Target, a lipocalin-like domain-containing protein from Rhizobium (possibly one domain of it): MTMVAHSIVHPAFADTKTLTGTWKLKRWVLEDVDTKEQKPSPFGERPAGCVFFSSGRILVLITAEDRKPAEGADGQSAAFRSLYTYSGKYRLENDRFITKIDIAGDQNWVGSEQQRTYRVDGDTLIIESVPATQAGKTLRGILEWEREP

Starting design, a 93-residue minibinder: SEEEVSAKLKSLTEQMKNAKDAEEAAKVLDEFMDIAAKNPDVANKLSKEFADAFFAAVEKYDDLLDDQFWKFIYFNQDYGFDAAQDFLQQIMQ

Computed backbone of the complex, before any changes:
Amino acid sequence: MTMVAHSIVHPAFADTKTLTGTWKLKRWVLEDVDTKEQKPSPFGERPAGCVFFSSGRILVLITAEDRKPAEGADGQSAAFRSLYTYSGKYRLENDRFITKIDIAGDQNWVGSEQQRTYRVDGDTLIIESVPATQAGKTLRGILEWEREP
Amino acid sequence: SEEEVSAKLKSLTEQMKNAKDAEEAAKVLDEFMDIAAKNPDVANKLSKEFADAFFAAVEKYDDLLDDQFWKFIYFNQDYGFDAAQDFLQQIMQ
């Protein structure tokens, strides 16, 4: 009796070719994992952002809603807090991508390793942070990106 | 004075630790945030101790302080306070 080998077809995880290109940020929310309630991230309801994937490197740049040109030291501090940017080499492991950050706006991030989960559905990319718990609340960040032609 | 503000913020931290119900915890939070917004440098030095007390109250009183929890998260980001920085970095990074 001949056994037929079956390939396991995984859900549509992106390979590096699928992610390659430019994506624009559509929304960034914090989700309560238990209740599914979502709130805007601290960057506001309409942050601006772009992410690039090329040759196994991610580069992300996000600025908060209603960001203003900096004026004086206080304005520069506010500008720094309203900027989210880093770059690094990444690898894919099933539904996760892991980035070794070697360039960032916040120097404290350089040398760290970031883990996210992701999924791609056509021209939509969803990226989620690892959940964390504080005060009995388990939250995660969710970013929704749209491919830019 | 800076010394008077510091003493008041330390007193609010103790009041949060000893809050008898969610309504009291919410009032203490509002008072802390009001003073801290007007005195950010002094408040940041004391913000971690207050945050620990407040997060303990949120855990104790659960969803009765849900709105206050989010108010405090946004407050810390708006003022660049260290109090919730590790948590925010983990869920935003």

The site is formed mostly by the target's strands and loops. Binder helix 3 rests against target Q134 and A135. Helix 4 runs from target K137 and L139 past P42 to R81. Helix 5 meets a largely nonpolar surface that includes target W28, L30, A132 and L139, and the binder's last residue lies beside target W109 and R116.

All structures and effects on binding described here are computed, and none has been measured in an experiment. Each mutant is made from the best design so far and compared with it.

## Mutant 1: W70I, Y74W, Q93T

With W70I, Y74W and Q93T, predicted binding is reduced. Binder W70 spans target L30, K39 and L139, whereas the smaller isoleucine reaches only K39. W74 lies along target P40, S41 and P42 but lacks the tyrosine's hydrogen bond to the P40 backbone. T93 trades a backbone hydrogen bond with target Q114 for one with Y84. The losses in helix 4 are a plausible cause, though the substitutions cannot be separated.

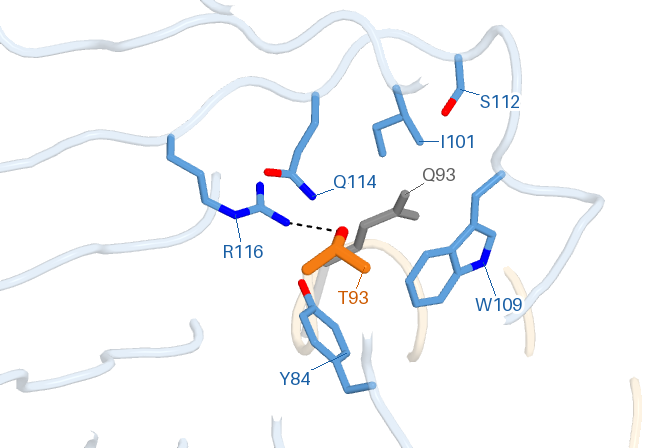
Q93T near target Y84, W109, Q114 and R116, with the old side chain in gray, the new one in orange and target residues in blue. The close-ups each come from a single predicted structure, whose polar contacts are dashed; the text goes by what most predictions agree on, which may be fewer bonds.

## Mutant 2: F69A, L88Y

The pair F69A and L88Y ranks far lower than the starting design. The binder's F69 ring lies against target A135, K137 and L139, and alanine retains only K137. Binder position 88 merely grazes target P42 with either side chain, so removal of the ring is the likelier cause.

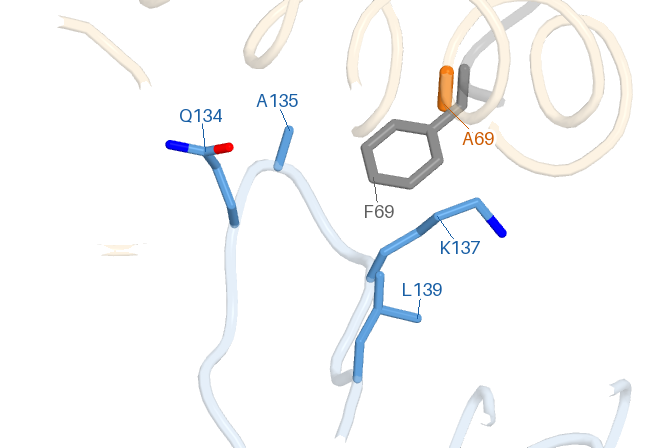
F69A beside target Q134, A135, K137 and L139.

## Mutant 3: W70L, Q77Y

Combining W70L with Q77Y leaves predicted binding essentially unchanged, and neither is kept. Leucine at binder position 70 gives up target L30 and L139, as isoleucine did. Y77 preserves the glutamine's contacts with target P42 and the R81 backbone while adding F43. A loss at one position may offset a gain at the other.

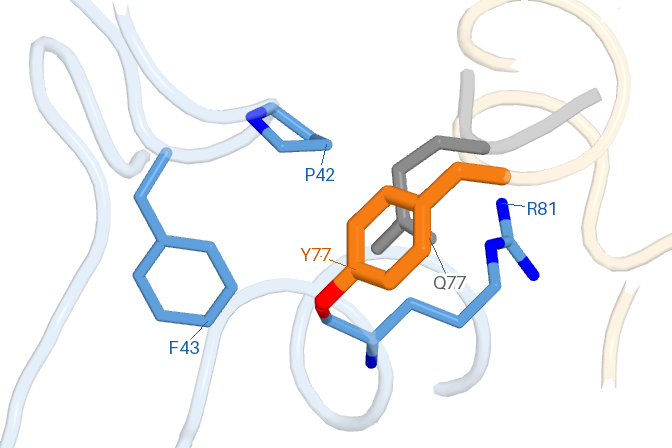
Q77Y with target P42, F43 and R81.

## Mutant 4: F69Y, Q77I

The mutant carrying F69Y and Q77I comes out behind in the prediction. Binder Y69 forms a hydrogen bond with target Q134 but leaves A135 and L139. I77 still touches target P42, yet its nonpolar side chain cannot bond to the R81 backbone, and binder D78 loses its bond to R81 too. Either substitution could be responsible.

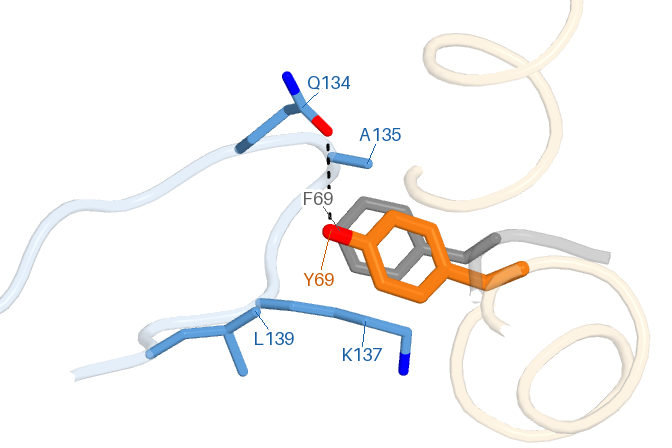
F69Y among target Q134, A135, K137 and L139.

## Mutant 5: V58E, I91R

Predicted binding is greatly reduced by V58E and I91R together. Binder I91 nestles among target L30, A132, L139 and R140, with its backbone bonded to S129 and G141. Arginine makes only glancing contact here, and the binder shifts on the target. A long, charged side chain probably suits this mostly nonpolar patch poorly, and a new salt bridge from binder E58 to target K137 does not compensate.

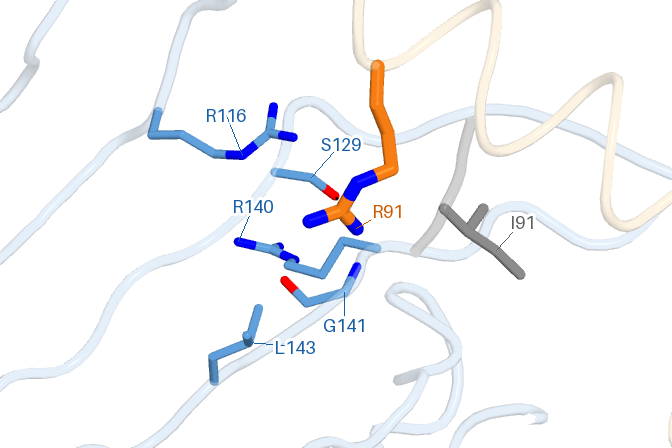
I91R near target S129, R140 and G141, with the old binder superimposed on the new pose.

## Mutant 6: F55Y, D86P

With F55Y and D86P, predicted binding is improved, and this becomes the best design so far. The contacts do not explain the gain. Binder Y55 covers target Q134 and A135 just as phenylalanine does, and position 86 has no persistent contact with the target before or after.

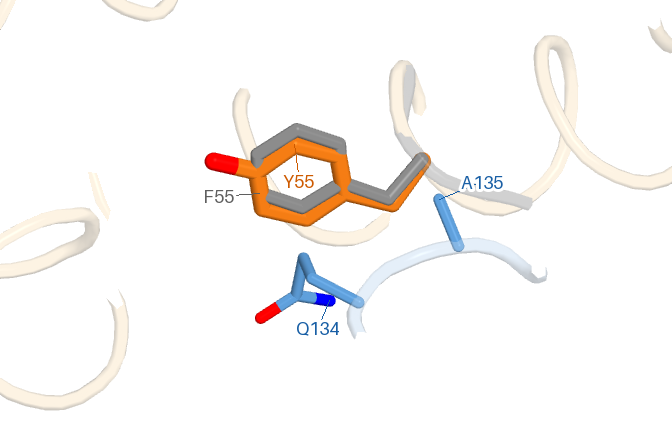
F55Y against target Q134 and A135.

## Mutant 7: E59F, Q77E

Adding E59F and Q77E gives a mutant that ranks lower. Binder F59 extends from target A135 to G136. E77, however, loses contact with target P42 and the side-chain bond to the R81 backbone, bonding to R81 through its own backbone instead. Glutamate lacks glutamine's hydrogen-bond donor, which may matter here.

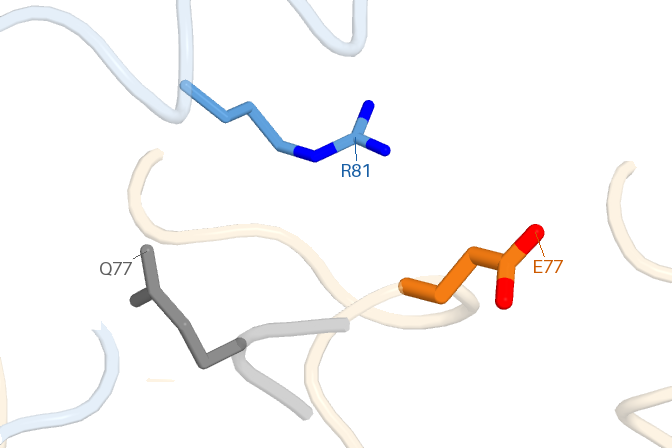
Q77E beside target R81, with the old binder overlaid on the new pose.

## Mutant 8: F32W, Q77Y

F32W with Q77Y comes out ahead in the prediction, and both are carried forward. Binder Y77 again adds target F43 to its P42 contact, and it bonds to R81 through both side chain and backbone. Tyrosine offers a ring for the nonpolar pair and a hydroxyl for the target backbone, making it the likelier contributor. Binder W32 makes no lasting target contact, although an indirect effect is possible.

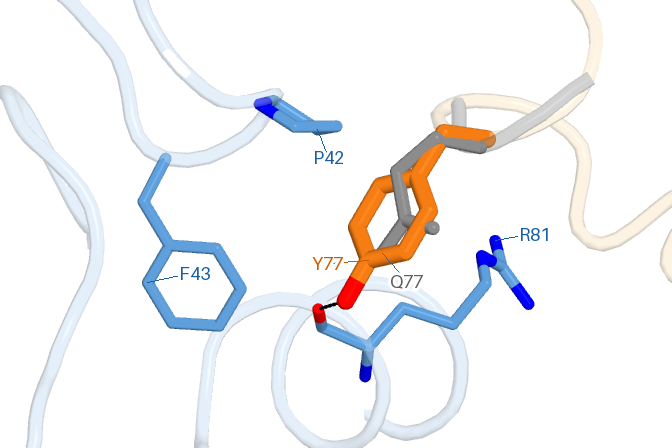
Q77Y alongside target P42, F43 and R81.

## Mutant 9: D66I, L88E, Q90F

The combination D66I, L88E and Q90F ranks far lower. I66 cannot form the aspartate's salt bridge with target K137, and E88 brings a negative charge close to target D106. F90 spreads over target L30, A132, Q134 and L139, but binder I91 loses its hold on target A132 and R140. Both charge repulsion and competition for the same patch may contribute.

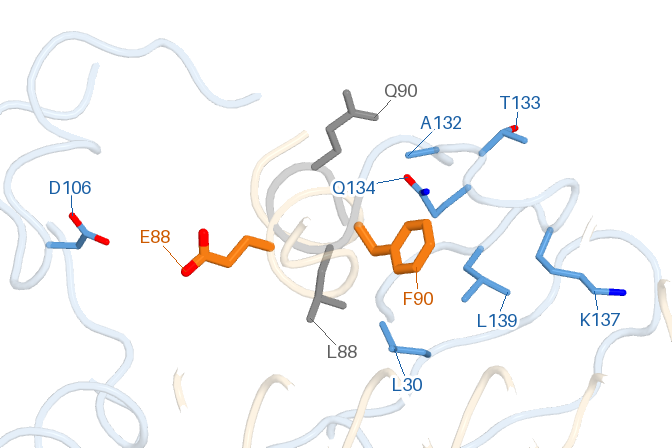
Q90F and L88E with target L30, D106, A132, Q134 and L139.

## Mutant 10: Y55F, D66T, D78E

Predicted binding is about the same after Y55F, D66T and D78E, so the best design so far stands. Binder positions 55 and 78 keep their contacts. T66 replaces the salt bridge to target K137 with a hydrogen bond, while binder D62 gains a salt bridge to that lysine, perhaps making up the difference. The hydroxyl of binder Y55 appears dispensable in this setting.

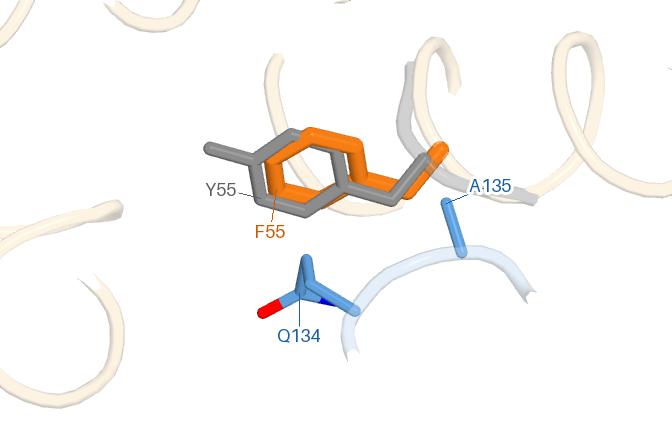
Y55F next to target Q134 and A135.

## Mutant 11: D78E, I91N

Pairing D78E with I91N sharply reduces predicted binding. Binder N91 forms a hydrogen bond with target S129 but gives up the isoleucine's packing against L30, A132, L139 and R140. Because D78E keeps its bond to target R81 and is tolerated in mutant 10, the polar side chain at position 91 is the probable cause.

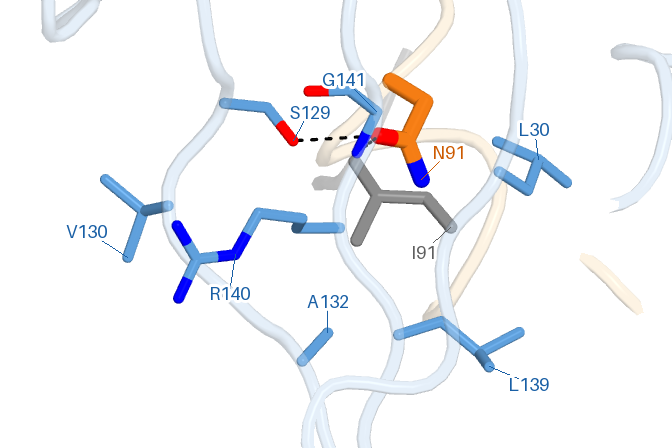
I91N among target L30, S129, A132, L139 and R140.

## Mutant 12: V58R, F69L, D78T

V58R, F69L and D78T together rank lower. Binder R58 gains a hydrogen bond to the backbone of target A135 but places its positive charge near K137. L69 no longer reaches target L139, while T78 preserves the backbone bond to target R81. Repulsion and the smaller side chain at position 69 are both reasonable explanations.

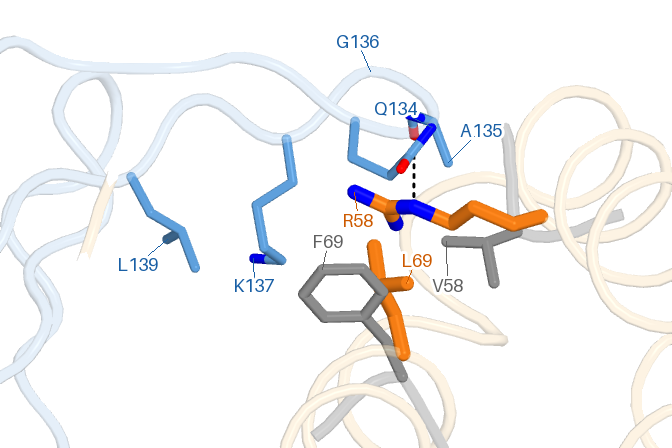
F69L and V58R near target A135, K137 and L139.

## Mutant 13: E59R, I73L, Q93N

The mutant with E59R, I73L and Q93N ranks higher and becomes the best design so far. Binder N93 exchanges contacts with target W109 and S112 for a hydrogen bond to Y84, keeping its backbone bond to R116. L73 now brushes target L30 and L139, and R59 stays on target A135. Binder F87 also regains target A132 and T133. The gain may reflect several small adjustments, and no single substitution can be credited.

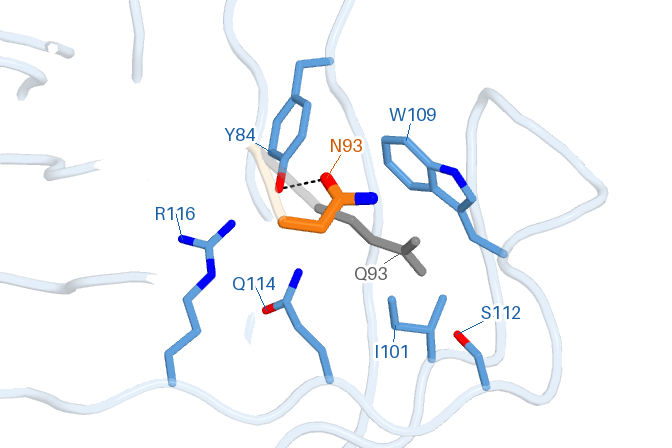
Q93N with target Y84, W109, S112 and R116.

## Mutant 14: Y55Q, I91Q

Y55Q and I91Q put the mutant far behind in the prediction. Binder Q55 keeps target A135 but loses Q134. Q91 leaves the patch of target L30, A132 and L139 for W28 and R116, and binder F87 loses target A132 and T133. This fits a need for nonpolar packing at position 91, though the missing ring at 55 may add to the loss.

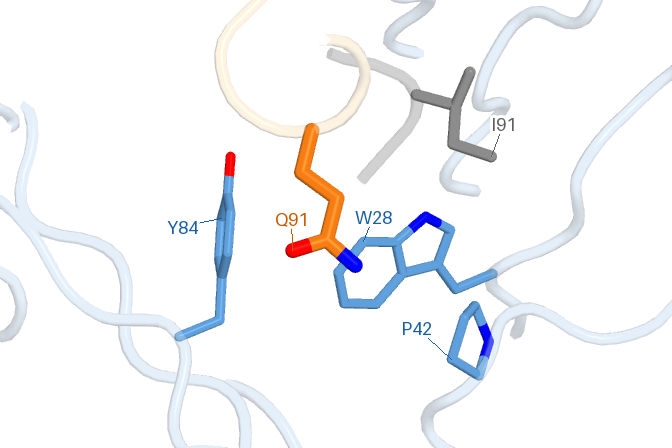
I91Q near target W28, P42 and Y84, with the old binder superimposed on the new pose.

## Mutant 15: Y74E, Q89V, N93H

Predicted binding is reduced with Y74E, Q89V and N93H. E74 loses both the tyrosine's contact with target P42 and its bond to the P40 backbone, and V89 loses a hydrogen bond to target W109. H93 engages target Y84, Y86, W109 and Q114 extensively, but a richer set of contacts at the chain end apparently cannot offset those losses.

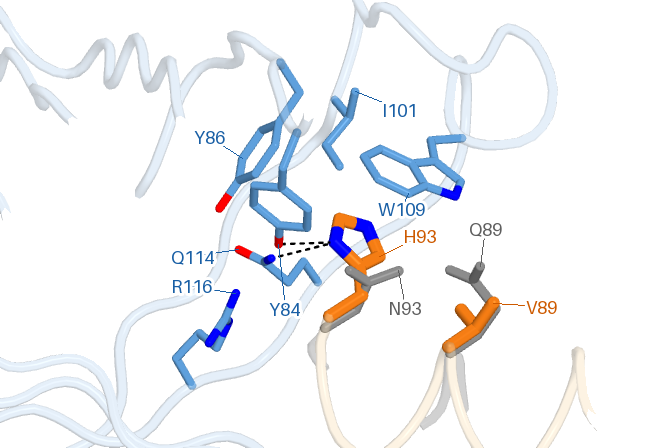
N93H and Q89V beside target Y84, Y86, W109 and Q114.

## Mutant 16: L73R, Y77W

With L73R and Y77W, the design ranks much lower. Binder R73 bonds to target Q134 but introduces a charge where leucine lay near the nonpolar L30 and L139. W77 touches target L30 and P42 while losing F43 and R81, including the backbone hydrogen bond. Either change could be costly, and the larger ring does not reproduce tyrosine's fit.

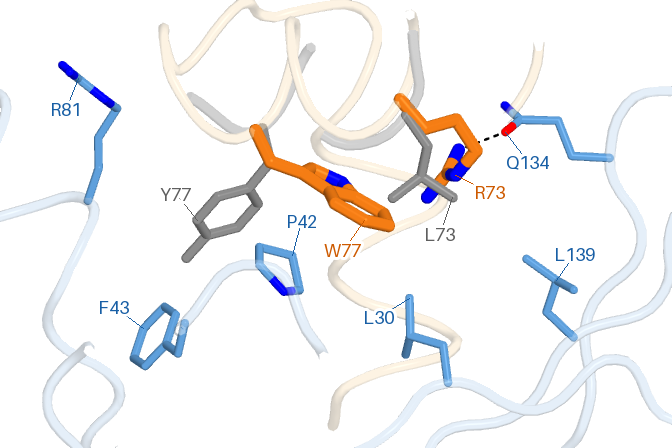
Y77W and L73R with target L30, P42, F43, R81, Q134 and L139.

## Mutant 17: Y74E, F87R, I91V

A large reduction in predicted binding follows Y74E, F87R and I91V. E74 again disengages from target P40 and P42. R87 keeps only target Q134, where phenylalanine also covers A132, T133 and L139. V91 retains the backbone bonds to target S129 and G141 but falls short of L30 and A132. The packing losses probably accumulate, so valine's own cost is unknown.

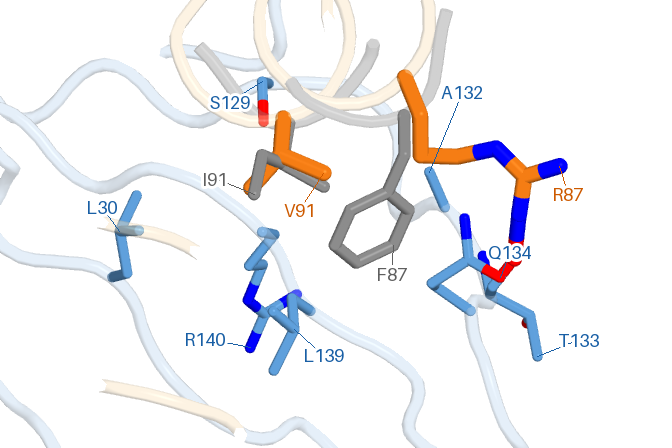
I91V and F87R against target L30, A132, T133, Q134 and L139.

## Mutant 18: D66N, I91P, N93E

The set D66N, I91P and N93E comes out far behind in the prediction. The binder shifts, and P91 ends up against target I101 and W109. Proline has no backbone NH and tends to disrupt helices, which may explain the loss of the isoleucine's packing and backbone bonds. Binder E93 has no stable target contact, and N66 replaces the salt bridge with hydrogen bonds to target E37 and K137.

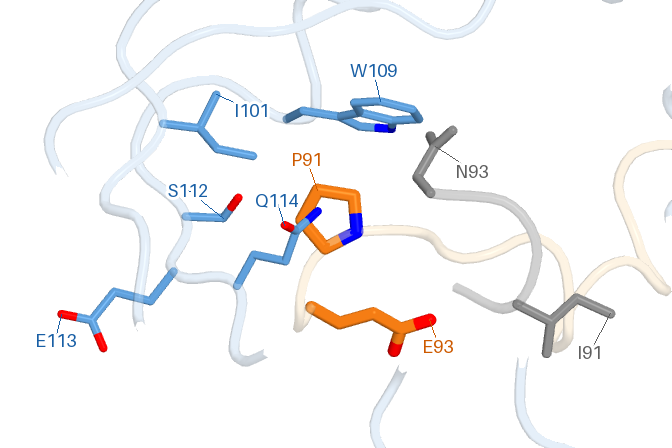
I91P and N93E near target I101, W109 and Q114, with the old binder overlaid on the new pose.

## The final design and what the target favors

The best design overall is mutant 13: SEEEVSAKLKSLTEQMKNAKDAEEAAKVLDEWMDIAAKNPDVANKLSKEFADAFYAAVRKYDDLLDDQFWKFLYFNYDYGFDAAQPFLQQIMN

It carries F32W, F55Y, E59R, I73L, Q77Y, D86P and Q93N. It ranks far higher than the starting design, and its interface is predicted with confidence.

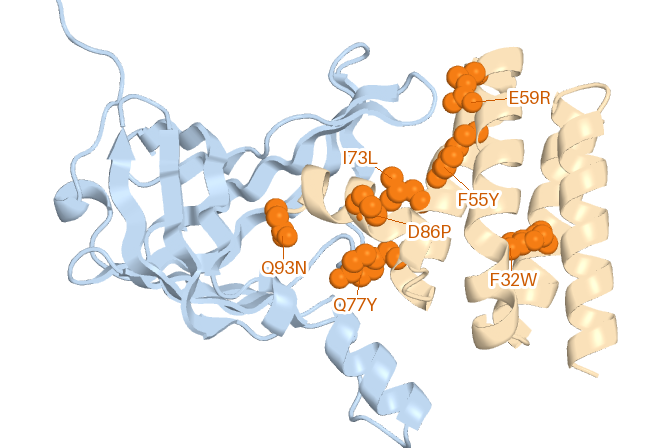
The final complex, with the target in pale blue, the binder in pale orange and side chains that differ from the start as orange spheres.

The predictions favor nonpolar side chains over target L30, A132 and L139, supplied by binder I91 with support from F87 and W70. Position 91 has the strongest evidence: every mutant that replaces its isoleucine ranks far lower, although each carries other substitutions too. Neighboring M92 covers target W28, P42 and F43, but no alternative to it is tested.

Along helix 4, the predictions favor phenylalanine at 69 and tyrosines at 74 and 77. Each tyrosine rests on target P42 and bonds to the target backbone, a dual role that the replacements tried for it do not reproduce. At the edges, the favored design has an aromatic ring at 55, an aspartate at 66 facing target K137, and a small polar residue at 93 bonded to target Y84. Position 78 interacts through its backbone and appears more permissive.

The changes to avoid, as far as these combined substitutions show, are charged, polar or proline residues at 91, loss of the aromatic rings at 69, 74 and 87, and like charges near target D106 or K137. New contacts elsewhere do not rescue predicted binding in any of those mutants.